# Tuning a nanobody against a bacterial CPXCG protein

The starting design is a nanobody that sits on its target, a bacterial CPXCG motif-containing cysteine-rich protein, mainly through CDR3. That loop meets the target's strands and neighbouring loops, while CDR1 and CDR2 each lend an aromatic side chain. All structures and binding outcomes here are predicted, not measured.

Target: MSQSKCPVCNCKQFHVKNPDDEYDVYEFECREGEICFEEDLDDEECPVVADDTETYCNACAWHDKFAKIKK

Starting nanobody: QLQLQESGPGLVKPSETLSLTCTVSGGSGSLIDYLWGWIRQPPGKGLEWIGHIFDGVITHYNPSLENRVTISVDTSKNQFSLKLSSVTAADTAVYYCARFVPIGHRPGEFLIKYRGQGTLVTVSS

Computed backbone of the complex, before any changes:
Amino acid sequence: MSQSKCPVCNCKQFHVKNPDDEYDVYEFECREGEICFEEDLDDEECPVVADDTETYCNACAWHDKFAKIKK
Amino acid sequence: QLQLQESGPGLVKPSETLSLTCTVSGGSGSLIDYLWGWIRQPPGKGLEWIGHIFDGVITHYNPSLENRVTISVDTSKNQFSLKLSSVTAADTAVYYCARFVPIGHRPGEFLIKYRGQGTLVTVSS
Repeated sequence: MSQSKCPVCNCKQFHVKNPDDEYDVYEFECREGEICFEEDLDDEECPVVADDTETYCNACAWHDKFAKIKK
Repeated sequence: QLQLQESGPGLVKPSETLSLTCTVSGGSGSLIDYLWGWIRQPPGKGLEWIGHIFDGVITHYNPSLENRVTISVDTSKNQFSLKLSSVTAADTAVYYCARFVPIGHRPGEFLIKYRGQGTLVTVSS
């Protein structure tokens, strides 16, 4: 089963930012192109992560479009 | 649900090594999957980032402290640690362990996602 990894540090954890508050982040893993957000998030609270959504590594300074790590 | 708890001596003599342990409970996954580290707050001053560790081995330290700091992980105990050598009175502070998330375009910009309650360490003879 493929799991997305940061191209710089191989971290398997990513996040996207709340556009209204950059200090409010939504953390996730991505397996087979499927996004799995952190367990405390209700489904209705989950943001949309599109191919062009800026996506951040949880361990290093890497960030780019989600499409770059999507498998 | 994720909880971090600092432990270690509250009093350290000058020139000795400050040693703290953070025990992580709750949450899911292994310690190697996340970015863990330490911050401190000297009396009357702001928070100072000490350093962090990823994948159990990849460390980044505050340049002002880097020659005296070691951060390590013991995954079998769900613990990570701080050792700060050759301490002086300037190292007196409240020390916090934390889980970090990088949030900026600049290296070194981090959100403190989870933080322990903090433990005061006093350096005094």

Numbering runs sequentially along each chain, not by an antibody scheme. Each mutant carries replacements in the binder and is compared with the reference, the best design so far.

## 1. Y34->Q/R99->I

Y34 in CDR1 rests against target Q13, and R99 in CDR3 forms a salt bridge with target E27. The predicted binding verdict: much worsened. The mutant cannot be placed reliably. Losing the ring, the charge or both may be responsible.

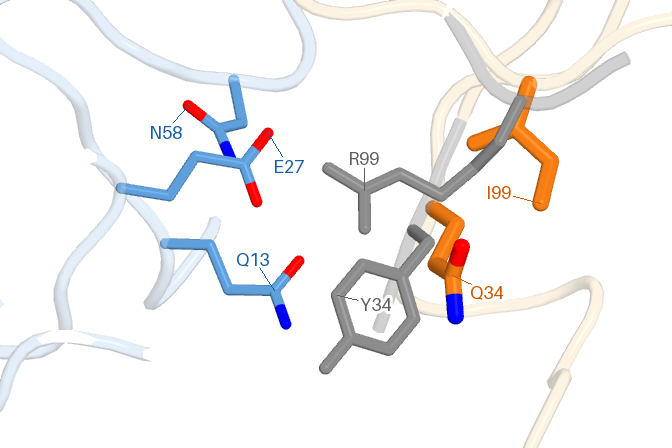
Y34->Q/R99->I near target Q13, E27 and N58, with old side chains gray, new ones orange and target residues blue. These views use one predicted model apiece and draw its polar contacts as dashes; the text follows the consensus of the predictions, so the two can differ.

## 2. P102->R/H105->N

In CDR3, P102 makes a backbone hydrogen bond to target H15 and lies against the N58–C60 loop. Binder H105 hydrogen-bonds to target H63. The modelled hold becomes tighter, making this mutant the reference.

R102 pairs backbone to backbone with target N58 and still contacts A59 and C60. N105 only grazes target A61, while binder V101 gains contact with N58. Unlike proline, arginine has a backbone NH, which may allow the pairing, though neither replacement is tested alone.

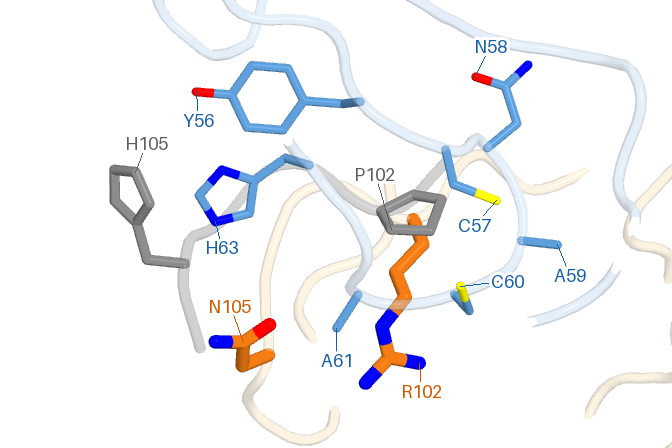
P102->R/H105->N beside target Y56 through A61 and H63.

## 3. Y34->H/L111->Y

Y34 contacts target Q13, and L111 in CDR3 leans on target V25 in a strand. As a result of these replacements, predicted affinity is lost. Both new side chains keep the same partners, so the contacts do not explain the decline.

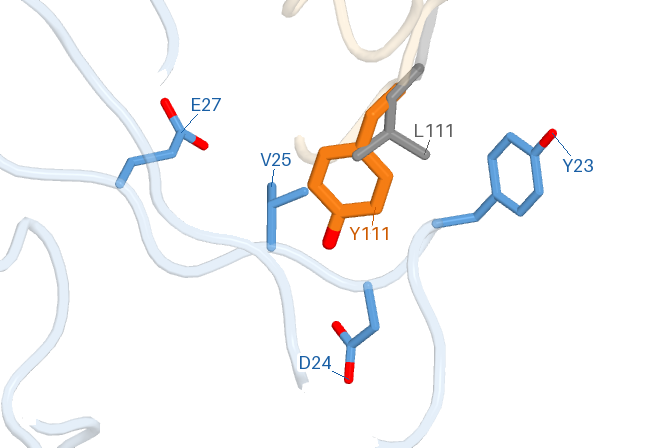
L111->Y beside target Y23, D24, V25 and E27.

## 4. V101->N/K113->D

In CDR3, V101 nestles against target H15 and N58, and K113 bridges to target E27 and E38. On this prediction, the pair would make binding far weaker. No dependable pose emerges. Aspartate may repel the glutamates, and polar asparagine may suit valine's niche poorly.

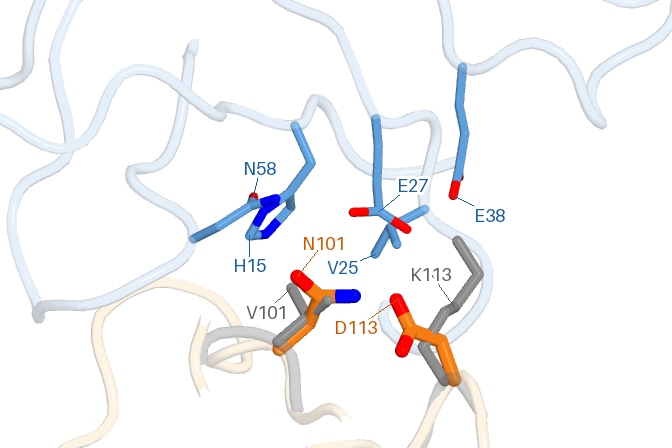
V101->N/K113->D laid onto the reference pose, near target H15, V25, E27, E38 and N58.

## 5. D33->H

D33 in CDR1 only brushes target C11, K12 and Q13. Built from the reference, this mutant is predicted to be much the weaker binder. Its placement is uncertain, and such light contacts hardly explain the loss. Aspartate may complement the charge of target K12 or help shape CDR1.

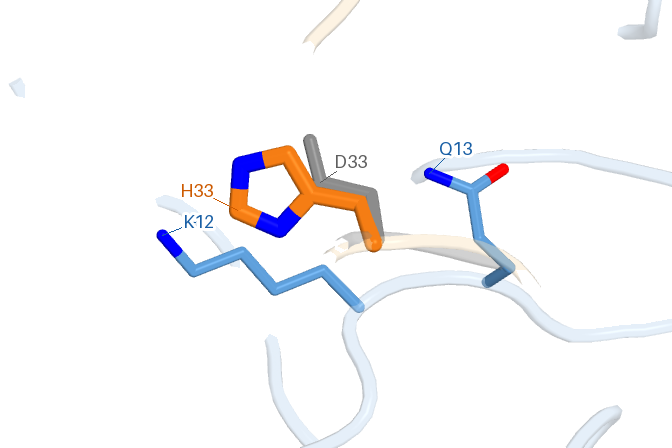
D33->H beside target K12 and Q13.

## 6. G26->A/F54->L

G26 in CDR1 has no lasting target contact, while F54 in CDR2 covers target C11 and A59. In silico, affinity declines sharply relative to the reference.

L54 keeps target A59 but loses C11. A26 skims target E39, and binder R102 adds target A61. Leucine may be too small to span both target loops, although losing glycine's flexibility could also matter.

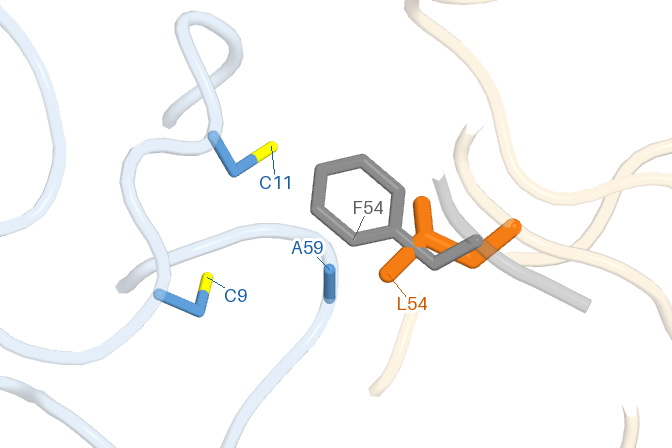
F54->L beside target C9, C11 and A59.

## 7. R99->Y

In the reference, R99 forms salt bridges with target E27 and E38. The computed verdict on binding: greatly worsened. Y99 touches and hydrogen-bonds to E27, but both bridges vanish, suggesting that this acidic patch needs a positive partner here.

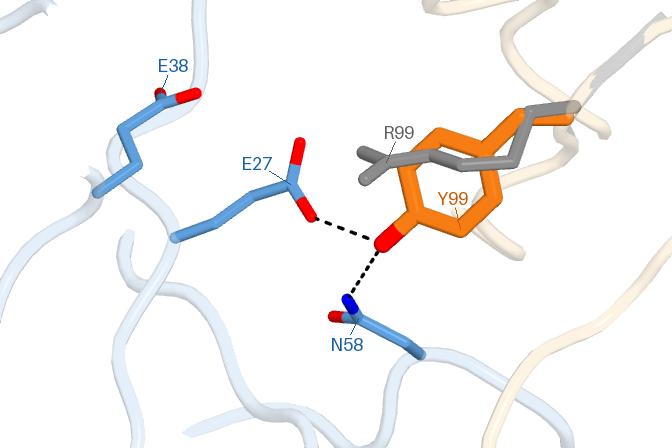
R99->Y beside target E27, E38 and N58.

## 8. R99->K

Lysine now replaces the same arginine, which bridges target E27 and E38. The predicted hold on the target is looser. K99 retains both bridges, and binder D33 gains one with target K12. Charge alone therefore seems insufficient, and arginine's broad guanidinium group may fit the two glutamates better.

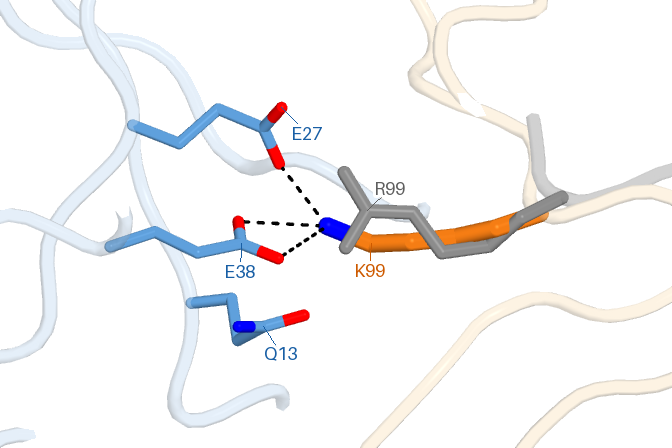
R99->K beside target Q13, E27 and E38.

## 9. F100->R

F100 in CDR3 makes only glancing contact with target N58. With this replacement, much of the predicted affinity is lost. R100 finds no steady partner, although binder L35 and R102 gain contacts with target A59 and A61, respectively. The phenylalanine may support CDR3's shape from within the binder.

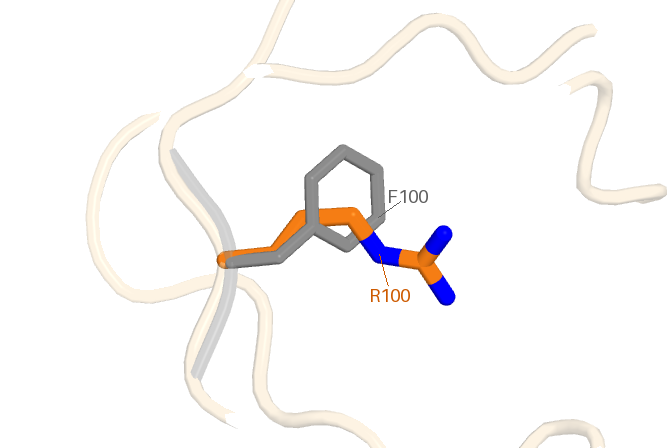
F100->R, with no target residue close enough to draw.

## 10. R102->Q/K113->Y

R102 pairs with the backbone of target N58 and contacts A59 and C60. K113 bridges to target E27 and E38. On this prediction, binding would be about the same, so the reference stays.

Q102 preserves arginine's contacts, consistent with a mainly backbone role. Y113 lies against target V25 and hydrogen-bonds to its backbone. Binder L111 gains target Y23, while I103 loses its backbone bond to target K17. These shifts may cancel.

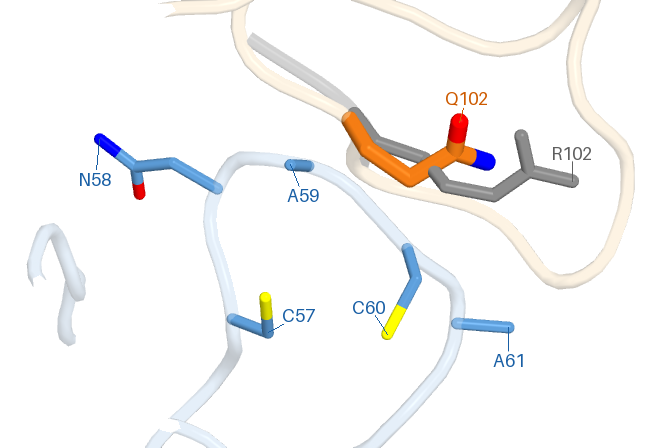
R102->Q beside target C57 through A61.

## 11. L111->H/K113->H

L111 touches target V25, and K113 pairs with target E27 and E38. The mutant is modelled as neither stronger nor weaker, and is not carried forward.

H111 keeps V25 and hydrogen-bonds to the backbone of target Y23. H113 hydrogen-bonds to target D40, and binder V101 reaches target E27. These contacts may offset the lost salt bridges.

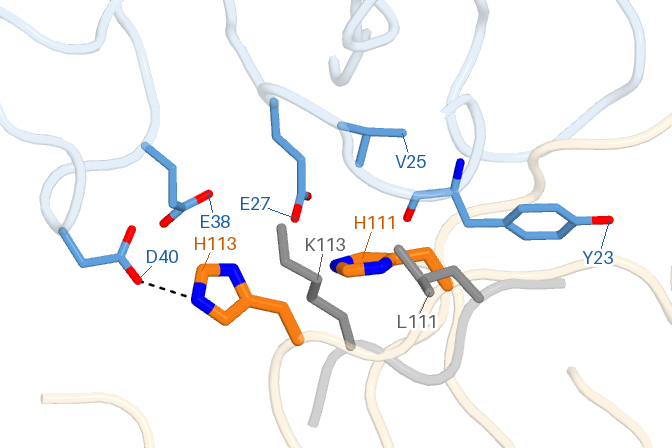
L111->H/K113->H near target Y23, V25, E27, E38 and D40.

## 12. Y114->N

Y114 in CDR3 hydrogen-bonds to target E38 and to D40, a helix residue. In silico, affinity improves, and this mutant becomes the reference. N114 has no persistent target contact, while binder L111 gains target Y23. The contacts do not readily explain the gain, though removing the bulky ring may let the loop settle better.

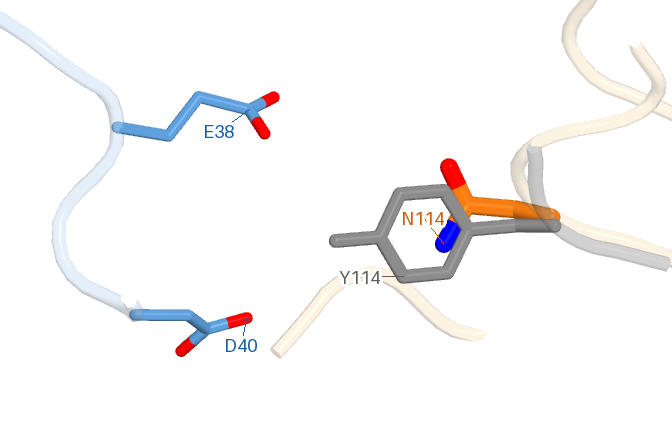
Y114->N beside target E38 and D40.

## 13. V101->N/R102->H

V101 contacts target H15 and N58, while R102 bonds to the N58 backbone and lies along target A59–A61. The predicted binding verdict: much worsened. No reliable pose is found. Both mutants carrying V101->N fare badly, which casts suspicion on it, but neither isolates it.

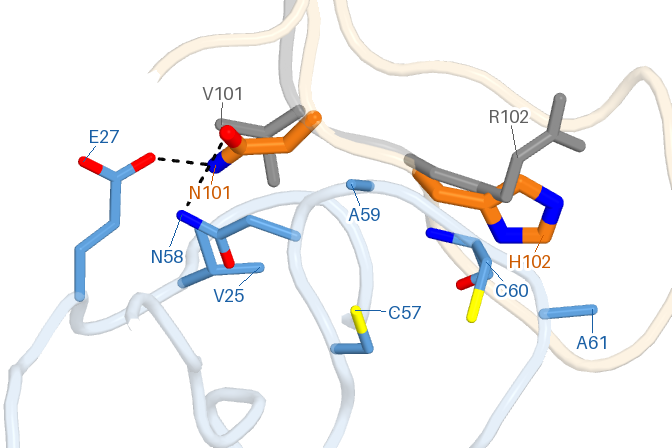
V101->N/R102->H near target V25, E27 and C57 through A61.

## 14. I103->N/N105->I

In CDR3, I103 makes a backbone hydrogen bond to target K17 and rests on Y23. N105 scarcely reaches target A61 and H63. The modelled hold becomes looser.

N103 loses the bond and only grazes Y23, while I105 contacts target K17 and E22. Elsewhere, F54 loses target C9 and K113 loses its bridge to target E27. A hydrophobic group at binder position 105 apparently cannot make up for these losses.

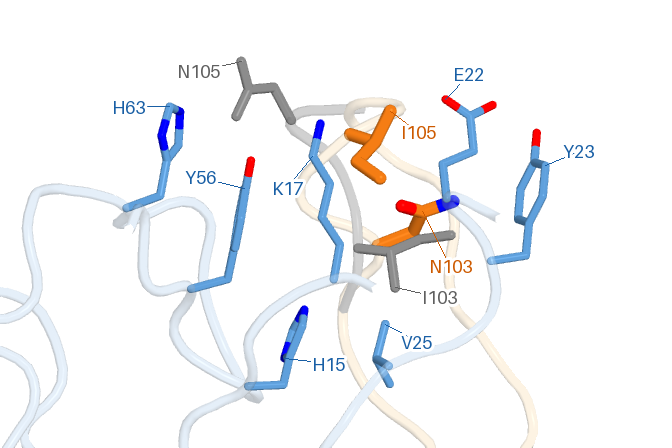
I103->N/N105->I among target residues including K17, E22, Y23 and H63.

## 15. K113->R/N114->R

K113 bridges to target E27, and N114 has no regular partner. As a result of these replacements, predicted affinity is gained, and the mutant becomes the reference.

R113 keeps the bridge, lies against E27 and hydrogen-bonds to the backbone of target V25. R114 forms a salt bridge with target D40, and binder R102 adds packing against target N58. Long, positive side chains plausibly suit this acidic surface, though their separate contributions are unknown.

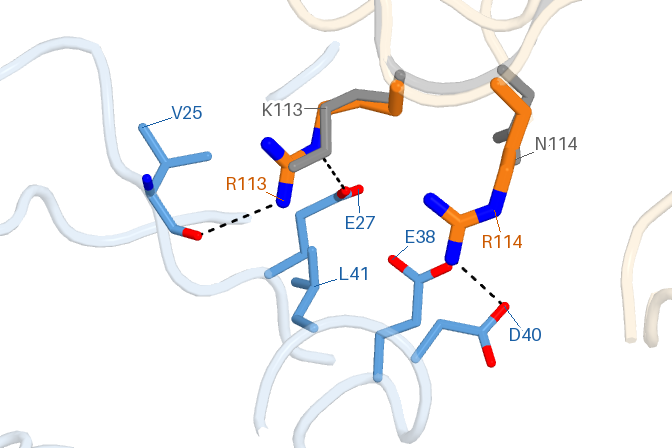
K113->R/N114->R near target V25, E27, E38, D40 and L41.

## 16. R102->P/N105->H

These replacements restore two starting residues. R102 bonds to the backbone of target N58 and contacts N58–C60, while N105 brushes target A61. On this prediction, binding would be far weaker. The mutant has no trustworthy placement. The result mirrors mutant 2 and fits the idea that proline disrupts backbone pairing, though both positions again change together.

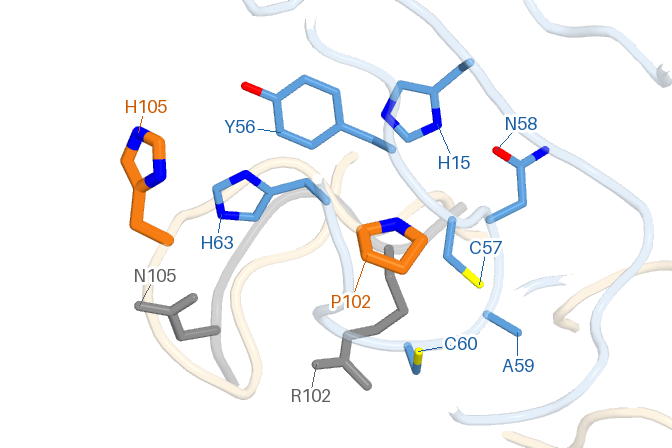
R102->P/N105->H near target H15, Y56 through C60 and H63.

## What the predictions favor

The best design overall is mutant 15, which carries P102->R/H105->N/K113->R/Y114->R relative to the start. Its predicted binding is far better than the start's, and its interface is modelled with confidence.

Final nanobody: QLQLQESGPGLVKPSETLSLTCTVSGGSGSLIDYLWGWIRQPPGKGLEWIGHIFDGVITHYNPSLENRVTISVDTSKNQFSLKLSSVTAADTAVYYCARFVRIGNRPGEFLIRRRGQGTLVTVSS

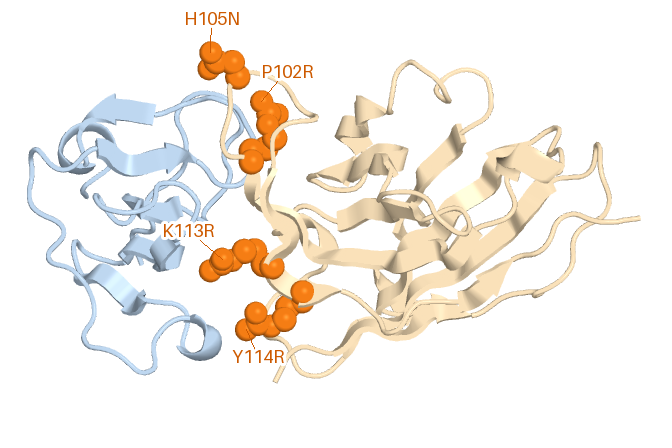
The final complex, with the target pale blue, the binder pale orange and side chains that differ from the start as orange spheres.

The predictions favor positive side chains facing target E27, E38 and D40. Binder position 99 prefers arginine even to lysine. Arginines at 113 and 114 help as a pair, although 113 also accepts tyrosine or histidine in the combinations tried. Position 102 appears to need a backbone that can pair with target N58, as arginine and glutamine both allow.

Around these polar anchors, the favored binder keeps aromatic or hydrophobic side chains: Y34 against target Q13, F54 against target C9, C11 and A59, V101 against target H15 and N58, I103 against target Y23, and L111 against target Y23 and V25.

The predictions argue against histidine at binder position 33 and arginine at 100, even though D33 and F100 hardly touch the target. On the less certain evidence of paired replacements, they also disfavor proline at 102, asparagine at 101 or 103, leucine at 54 and a negative charge at 113.